# A helical minibinder against an Xcc1710-like domain

The surface this minibinder covers belongs to a bacterial Xcc1710-like domain-containing protein. It is built from strands, flanking helices and nearby loops, and it mixes nonpolar side chains with charged ones.

Target sequence: MKLHSPATVGLLAITSYDAGHIAVNGRRLTKSFLLTPHRLIEDWPPDSLDSVTESDLQAVADLDCPIVLLGTGPRQRFPAPALLRALAERRIGVEVMDSGAACRTYNVLMAEGRDVAAVLIIECAN

Starting binder, 70 residues: SRAEDEAILQANLAFGKRLFAQVLERFEERVRDESNPLTPEQVQASLDFLGPLGRAVARRGAHNERMFGQ

Predicted complex (target, then binder):
Amino acid sequence: MKLHSPATVGLLAITSYDAGHIAVNGRRLTKSFLLTPHRLIEDWPPDSLDSVTESDLQAVADLDCPIVLLGTGPRQRFPAPALLRALAERRIGVEVMDSGAACRTYNVLMAEGRDVAAVLIIECAN
Amino acid sequence: SRAEDEAILQANLAFGKRLFAQVLERFEERVRDESNPLTPEQVQASLDFLGPLGRAVARRGAHNERMFGQ
Repeated sequence: MKLHSPATVGLLAITSYDAGHIAVNGRRLTKSFLLTPHRLIEDWPPDSLDSVTESDLQAVADLDCPIVLLGTGPRQRFPAPALLRALAERRIGVEVMDSGAACRTYNVLMAEGRDVAAVLIIECAN
Repeated sequence: SRAEDEAILQANLAFGKRLFAQVLERFEERVRDESNPLTPEQVQASLDFLGPLGRAVARRGAHNERMFGQ
């Protein structure tokens, strides 16, 4: 899926996605990552919602964004209350959706100048 | 506890509803801006984003109701 590119020079935009990849400014990513308008963090280990650890949540908190879009893969999944509580304790507002919706939402919020992060889970193929 | 779990799930849903409302309001304001009208392509891009965002919030509401409804 190719996305309409926002008119935001110097910022990181999602430019395409499908089930196995997401592209940021044309760069193809096949493993989960964290994204803000200014930072791309490729070394984020989870390959599913179920594998997110405390250390992984701290990396999200360290982005210092009040709005986090959590893309849970090809289908919307629902984090356990414990995960949502851990994010709330770190003062993170999280919106959960499938990864395609997260990509579209990220681009719009980023283009509006909002302080937003995307946490994009890409599930490993066997 | 169950009460704490319900509270956090409902707080998360409330956050999503507020975000959706803000985004929808911004779209409506943008549509009214006659000085720089949206092209058909820009309108379609907005519709392609708003629908899925709204559905994500609705699905979380339905999920919370299944967990704590009655």

The binder's first helix runs from target Pro81 and Arg85, across the strand carrying Val94 and Glu95, toward Arg114. Its second helix covers target Arg104, Thr105 and Val108 and continues to Phe78.

All structures and binding effects here are computed predictions, not experimental observations. Each variant is compared with the parent, meaning the best design so far.

## Leu19 to Trp

Binder Leu19, in the first helix, rests against target Ile67 and Glu95. Its replacement by tryptophan is flagged with a large drop in predicted affinity, and the parent stays. The indole touches target Ile67, Leu109 and Arg114, while binder Asp5 loses its salt bridge and Asn12 its hydrogen bond. The bulky ring probably shifts the helix.

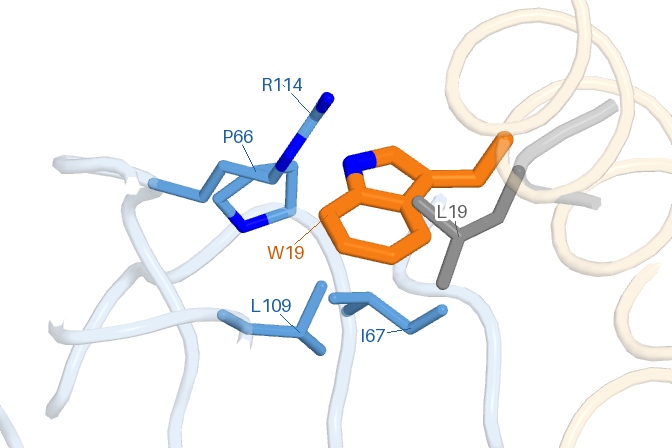
Leu19 to Trp near target Ile67, Leu109 and Arg114, with the old binder laid onto the new pose, the old side chain gray, the new one orange and target residues blue. Throughout, dashed lines are the polar contacts of just the one model drawn; the text follows the consensus of the predictions, so the two can differ.

## Leu53 to Asn

Binder Leu53, in the second helix, lies against target Glu95 and Thr105. If asparagine is introduced, binding is predicted to weaken greatly, so leucine is kept. The variant has no reliable bound structure to inspect. A likely cost is burying a polar amide where a nonpolar side chain sat.

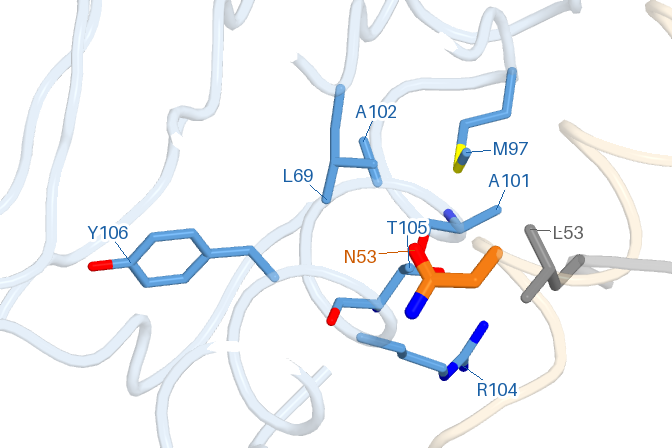
Leu53 to Asn, laid onto the parent's pose, near target Met97, Ala101 and Thr105.

## Ala45 to Leu

Binder Ala45, in the second helix, makes no lasting contact with the target. With leucine installed, the design is expected to be an equivalent binder, and the parent stands. Leucine finds no steady partner either, so its added nonpolar surface apparently goes unused.

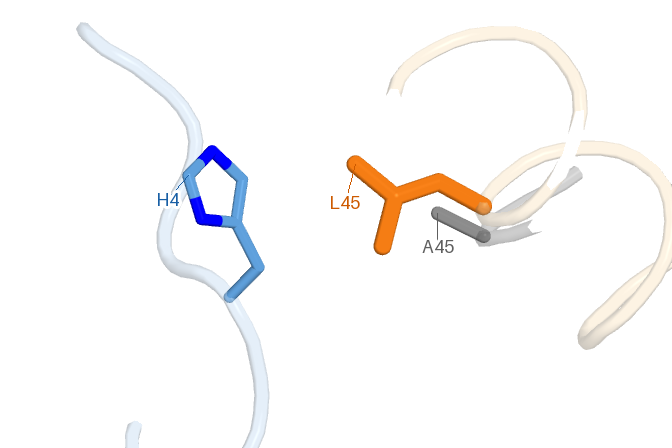
Ala45 to Leu, shown with target His4.

## Leu53 to Arg

This variant puts arginine in place of binder Leu53, the neighbor of target Glu95 and Thr105. In the prediction it looks like a long step backward, and it is dropped. Again no dependable pose emerges. Since a small amide and a long cation both fare badly, the site probably needs a nonpolar side chain of about leucine's size.

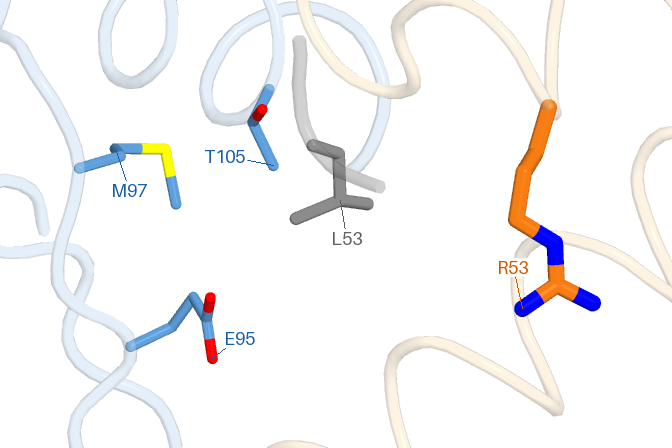
Leu53 to Arg, laid onto the parent's pose, near target Glu95, Met97 and Thr105.

## Met67 to Glu

Binder Met67 sits near the end of the second helix, without a steady target partner. With glutamate in place, the modelled binder plausibly binds about as well as before, and methionine stays. Glutamate also remains clear of the target, which may explain why the new charge matters so little.

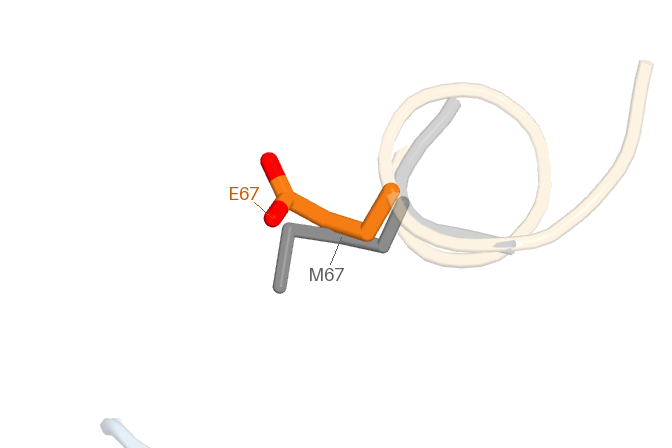
Met67 to Glu, with no target residue close enough to be drawn.

## His63 to Gly

Binder His63, in the second helix, leans on Phe78 in a target loop. With glycine here, predicted binding is severely impaired, so histidine is retained. The variant cannot be placed on the target with confidence. Glycine removes the ring and tends to destabilize helices, and either effect could be responsible.

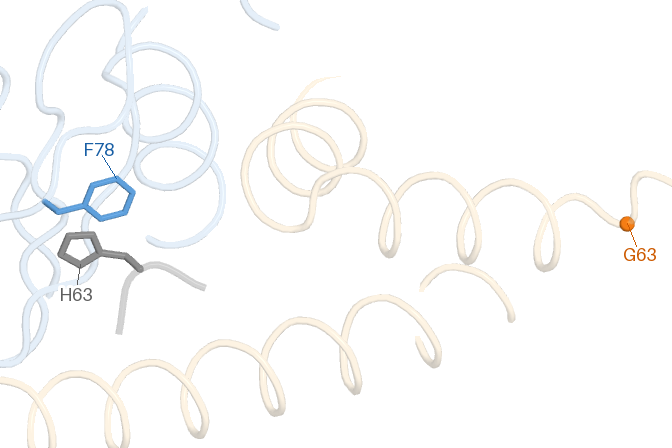
His63 to Gly, laid onto the parent's pose, beside target Phe78.

## Phe49 to Val

Binder Phe49, in the second helix, meets a target helix at Arg104, Thr105 and Val108. Valine registers a rise in predicted affinity, and this variant becomes the parent.

The smaller side chain reaches the same residues. Elsewhere, binder Arg26 is no longer close to the like-charged target Arg114, and binder Pro52 eases away from target Ala101. Valine may let the helices settle more comfortably, with less repulsion, although its own contacts do not explain the gain.

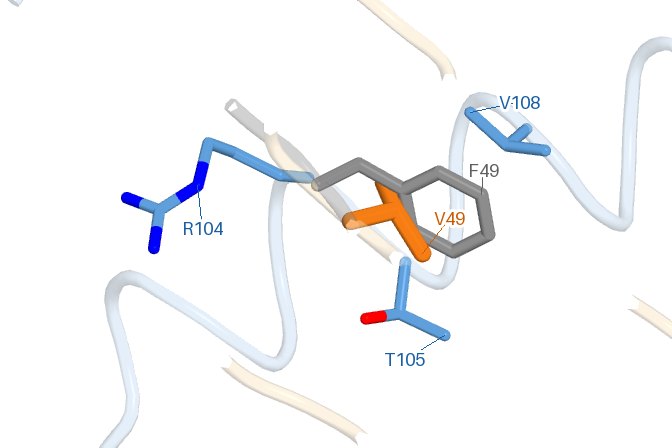
Phe49 to Val beside target Arg104, Thr105 and Val108.

## Gly16 to Arg

Binder Gly16, in the first helix, only grazes target Glu95. If arginine is introduced, binding is expected to weaken sharply, so the Val49 parent stays.

Arginine forms a salt bridge with target Glu95 and touches Val96. However, backbone hydrogen bonds linking binder Asp48 to target Arg104 and binder Ala56 to target Gln76 disappear. Making room for a long side chain seems to cost more than the new charge pair returns.

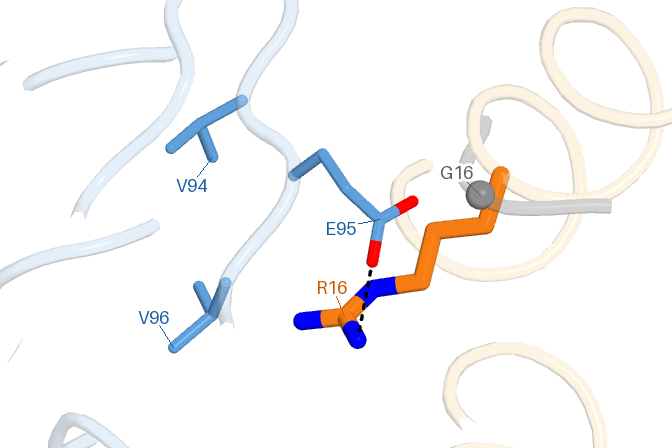
Gly16 to Arg beside target Val94, Glu95 and Val96.

## Val57 to Arg

Binder Val57, in the second helix, makes only glancing contact with target Glu95. With arginine installed, the design is predicted to be a far inferior binder and is set aside. The arginine finds no stable partner, binder Asn12 loses its hydrogen bond, and binder Ala56 and Arg59 lose contact with target Met97 and Phe78, respectively. Its bulk or charge probably disturbs the seating of both helices.

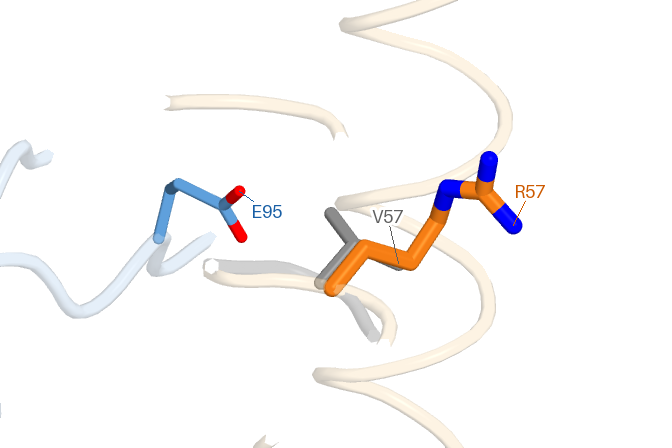
Val57 to Arg near target Glu95.

## Ile8 to Trp

Binder Ile8, in the first helix, nestles among target Pro81, Leu84 and Arg85. The tryptophan variant looks like a step backward in predicted binding, and isoleucine stays. The ring lies against target Arg85 and Ala88 instead, and the salt bridge from binder Asp5 is lost. Tryptophan appears too large for the niche that isoleucine fills.

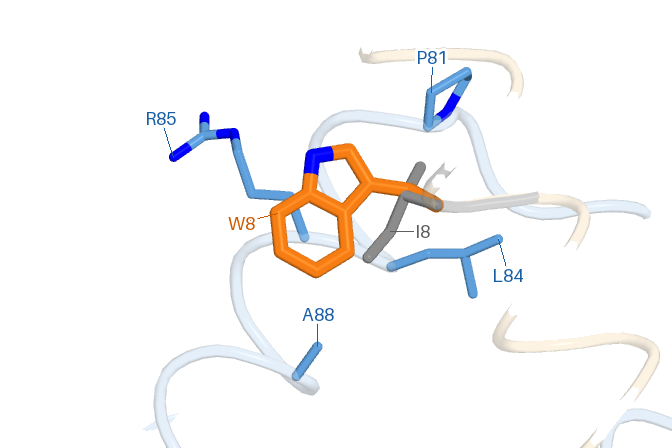
Ile8 to Trp among target Pro81, Leu84, Arg85 and Ala88.

## Asn12 to Asp

Binder Asn12, in the first helix, touches target Leu84 and hydrogen bonds to the backbone of Val94. With aspartate in place, the modelled binder plausibly binds much worse, so asparagine is kept.

The Leu84 contact survives, but the hydrogen bond does not. Asparagine's amide can donate a hydrogen bond to a backbone carbonyl, whereas the similarly shaped aspartate cannot. That difference, together with an unpaired charge at the interface, likely explains the loss.

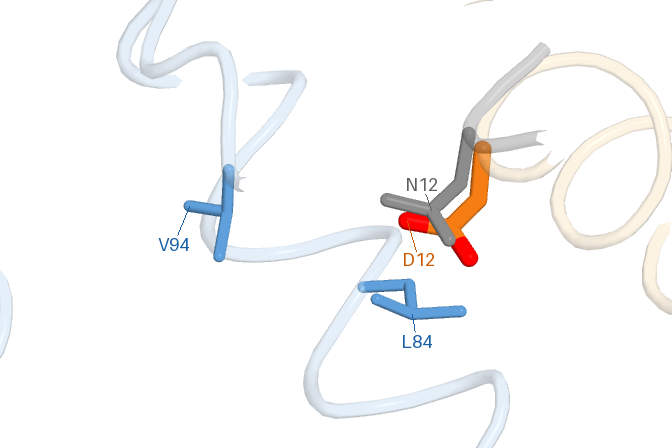
Asn12 to Asp beside target Leu84 and Val94.

## Asp5 to Trp

Binder Asp5, early in the first helix, contacts target Pro81 and forms a salt bridge with Arg85. Under replacement by tryptophan, computed binding is impaired, and the parent is unchanged. The ring spreads over target Pro81, Ala82 and Arg85, but this packing apparently cannot repay the lost charge pair.

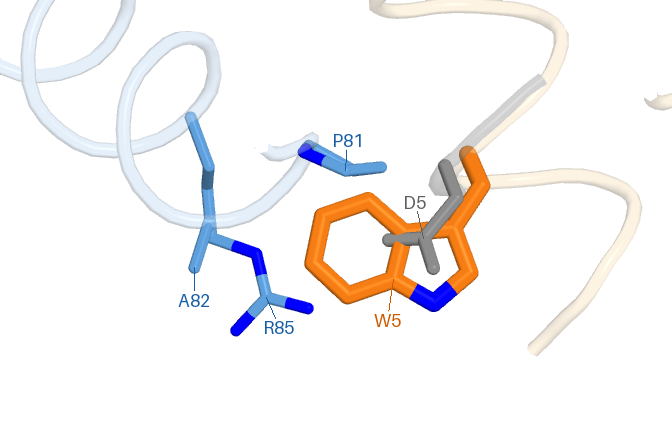
Asp5 to Trp beside target Pro81, Ala82 and Arg85.

## Asp5 to Ala

Here alanine replaces the same binder aspartate, next to target Pro81 and Arg85. Predicted affinity falls steeply, and aspartate stays. Alanine keeps only the Pro81 contact. Both replacements point to the value of the salt bridge, with tryptophan's broader contact perhaps softening its loss.

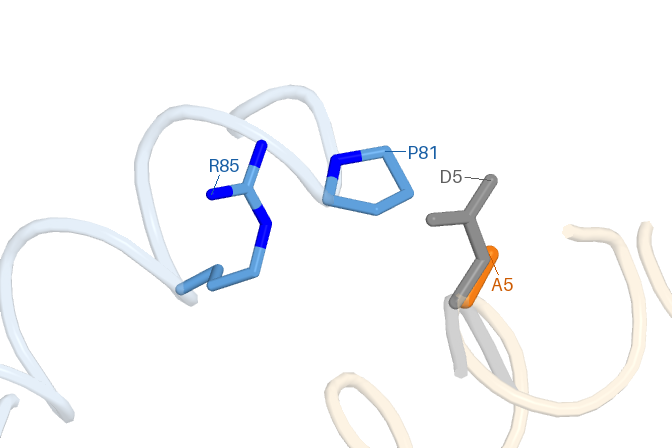
Asp5 to Ala beside target Pro81 and Arg85.

## Pro52 to Asp

Binder Pro52, within the second helix, lightly brushes target Ala101 and Arg104. If aspartate is introduced, binding is predicted to improve greatly. This variant, carrying Val49 and Asp52, becomes the parent.

Aspartate sits against target Ala101 and forms a salt bridge with Arg104. Binder Glu41 also reaches target His4, while binder Asp48 gives up its backbone hydrogen bond with Arg104. The new charge pair is a likely source of the gain. Removing proline, which lacks the amide hydrogen used in helical bonding, may help too.

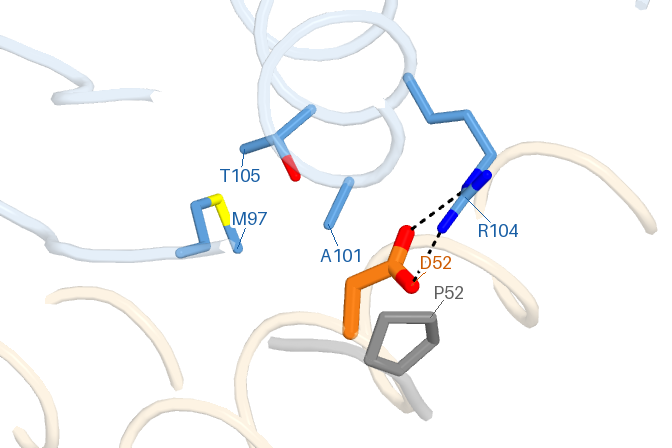
Pro52 to Asp near target Met97, Ala101, Arg104 and Thr105.

## Val23 to Leu

Binder Val23, in the first helix, scarcely reaches target Leu109 and Glu112. With leucine installed, the design is computed to be a comparable binder, and valine stays. Leucine makes firmer contact with Leu109, but binder Phe15 and Leu19 part from target Glu95, and binder Arg26 from target Glu112. The gain and the losses seem to cancel.

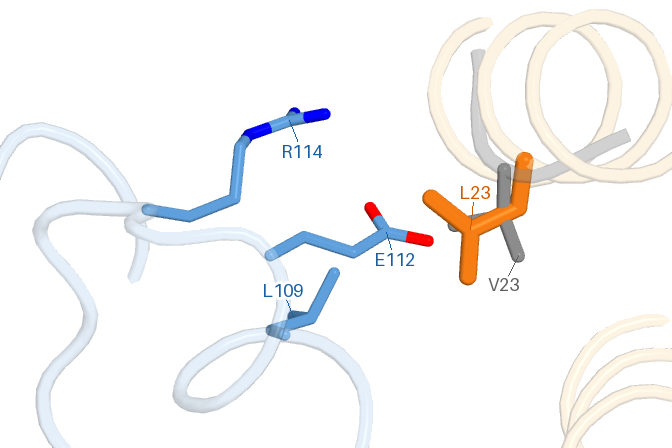
Val23 to Leu near target Leu109, Glu112 and Arg114.

## Asp52 to Glu

Binder Asp52 touches target Ala101 and pairs with Arg104. Lengthening it to glutamate looks like a wash in the prediction, so aspartate is retained.

Glutamate keeps both interactions but approaches the like-charged target Asp98. Target Arg104 gains a salt bridge with binder Asp48 and loses contact with binder Val49. The tie suggests that either acid can serve here.

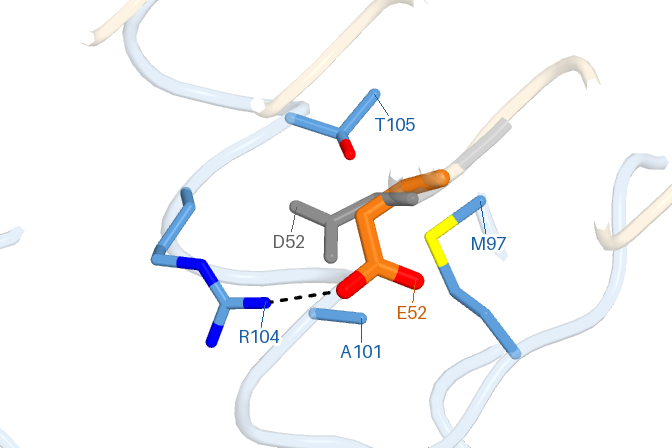
Asp52 to Glu near target Met97, Ala101, Arg104 and Thr105.

## The final design and what this target favors

The best design carries Phe49 to Val and Pro52 to Asp. It is predicted to bind far better than the start, with a confidently modelled interface.

Final sequence: SRAEDEAILQANLAFGKRLFAQVLERFEERVRDESNPLTPEQVQASLDVLGDLGRAVARRGAHNERMFGQ

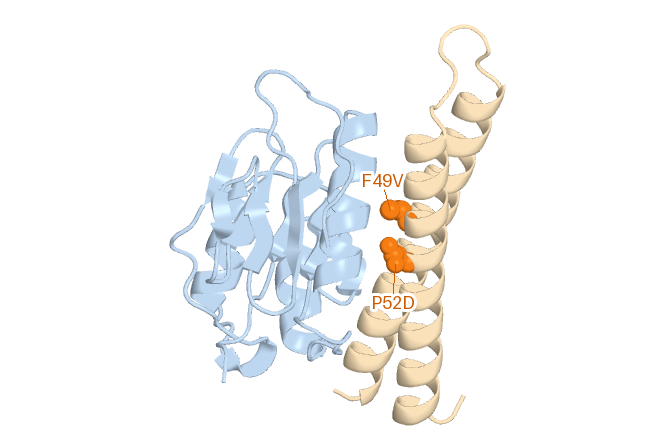
The whole final complex, with the target pale blue, the binder pale orange and the changed side chains, Val49 and Asp52, as orange spheres.

On the binder's first helix, the predictions favor an acid at position 5 for target Arg85 and an amide donor at 12 for the backbone of target Val94. They also favor medium-sized aliphatic side chains at 8 and 19.

On the second helix, they favor compact valine at 49, an acid at 52 facing target Arg104, nonpolar leucine at 53, and histidine at 63 against target Phe78. Binder Phe15 and Arg60 also contact the target strand around Glu95, but no variant tests them.

The predictions argue against tryptophan at 5, 8 or 19, arginine at 16 or 57, polar side chains at 53, and glycine at 63. The replacements tried at 23, 45 and 67 make little difference. Overall, they favor side chains that fit the available space while preserving the salt bridge to target Arg85 and the hydrogen bond to Val94.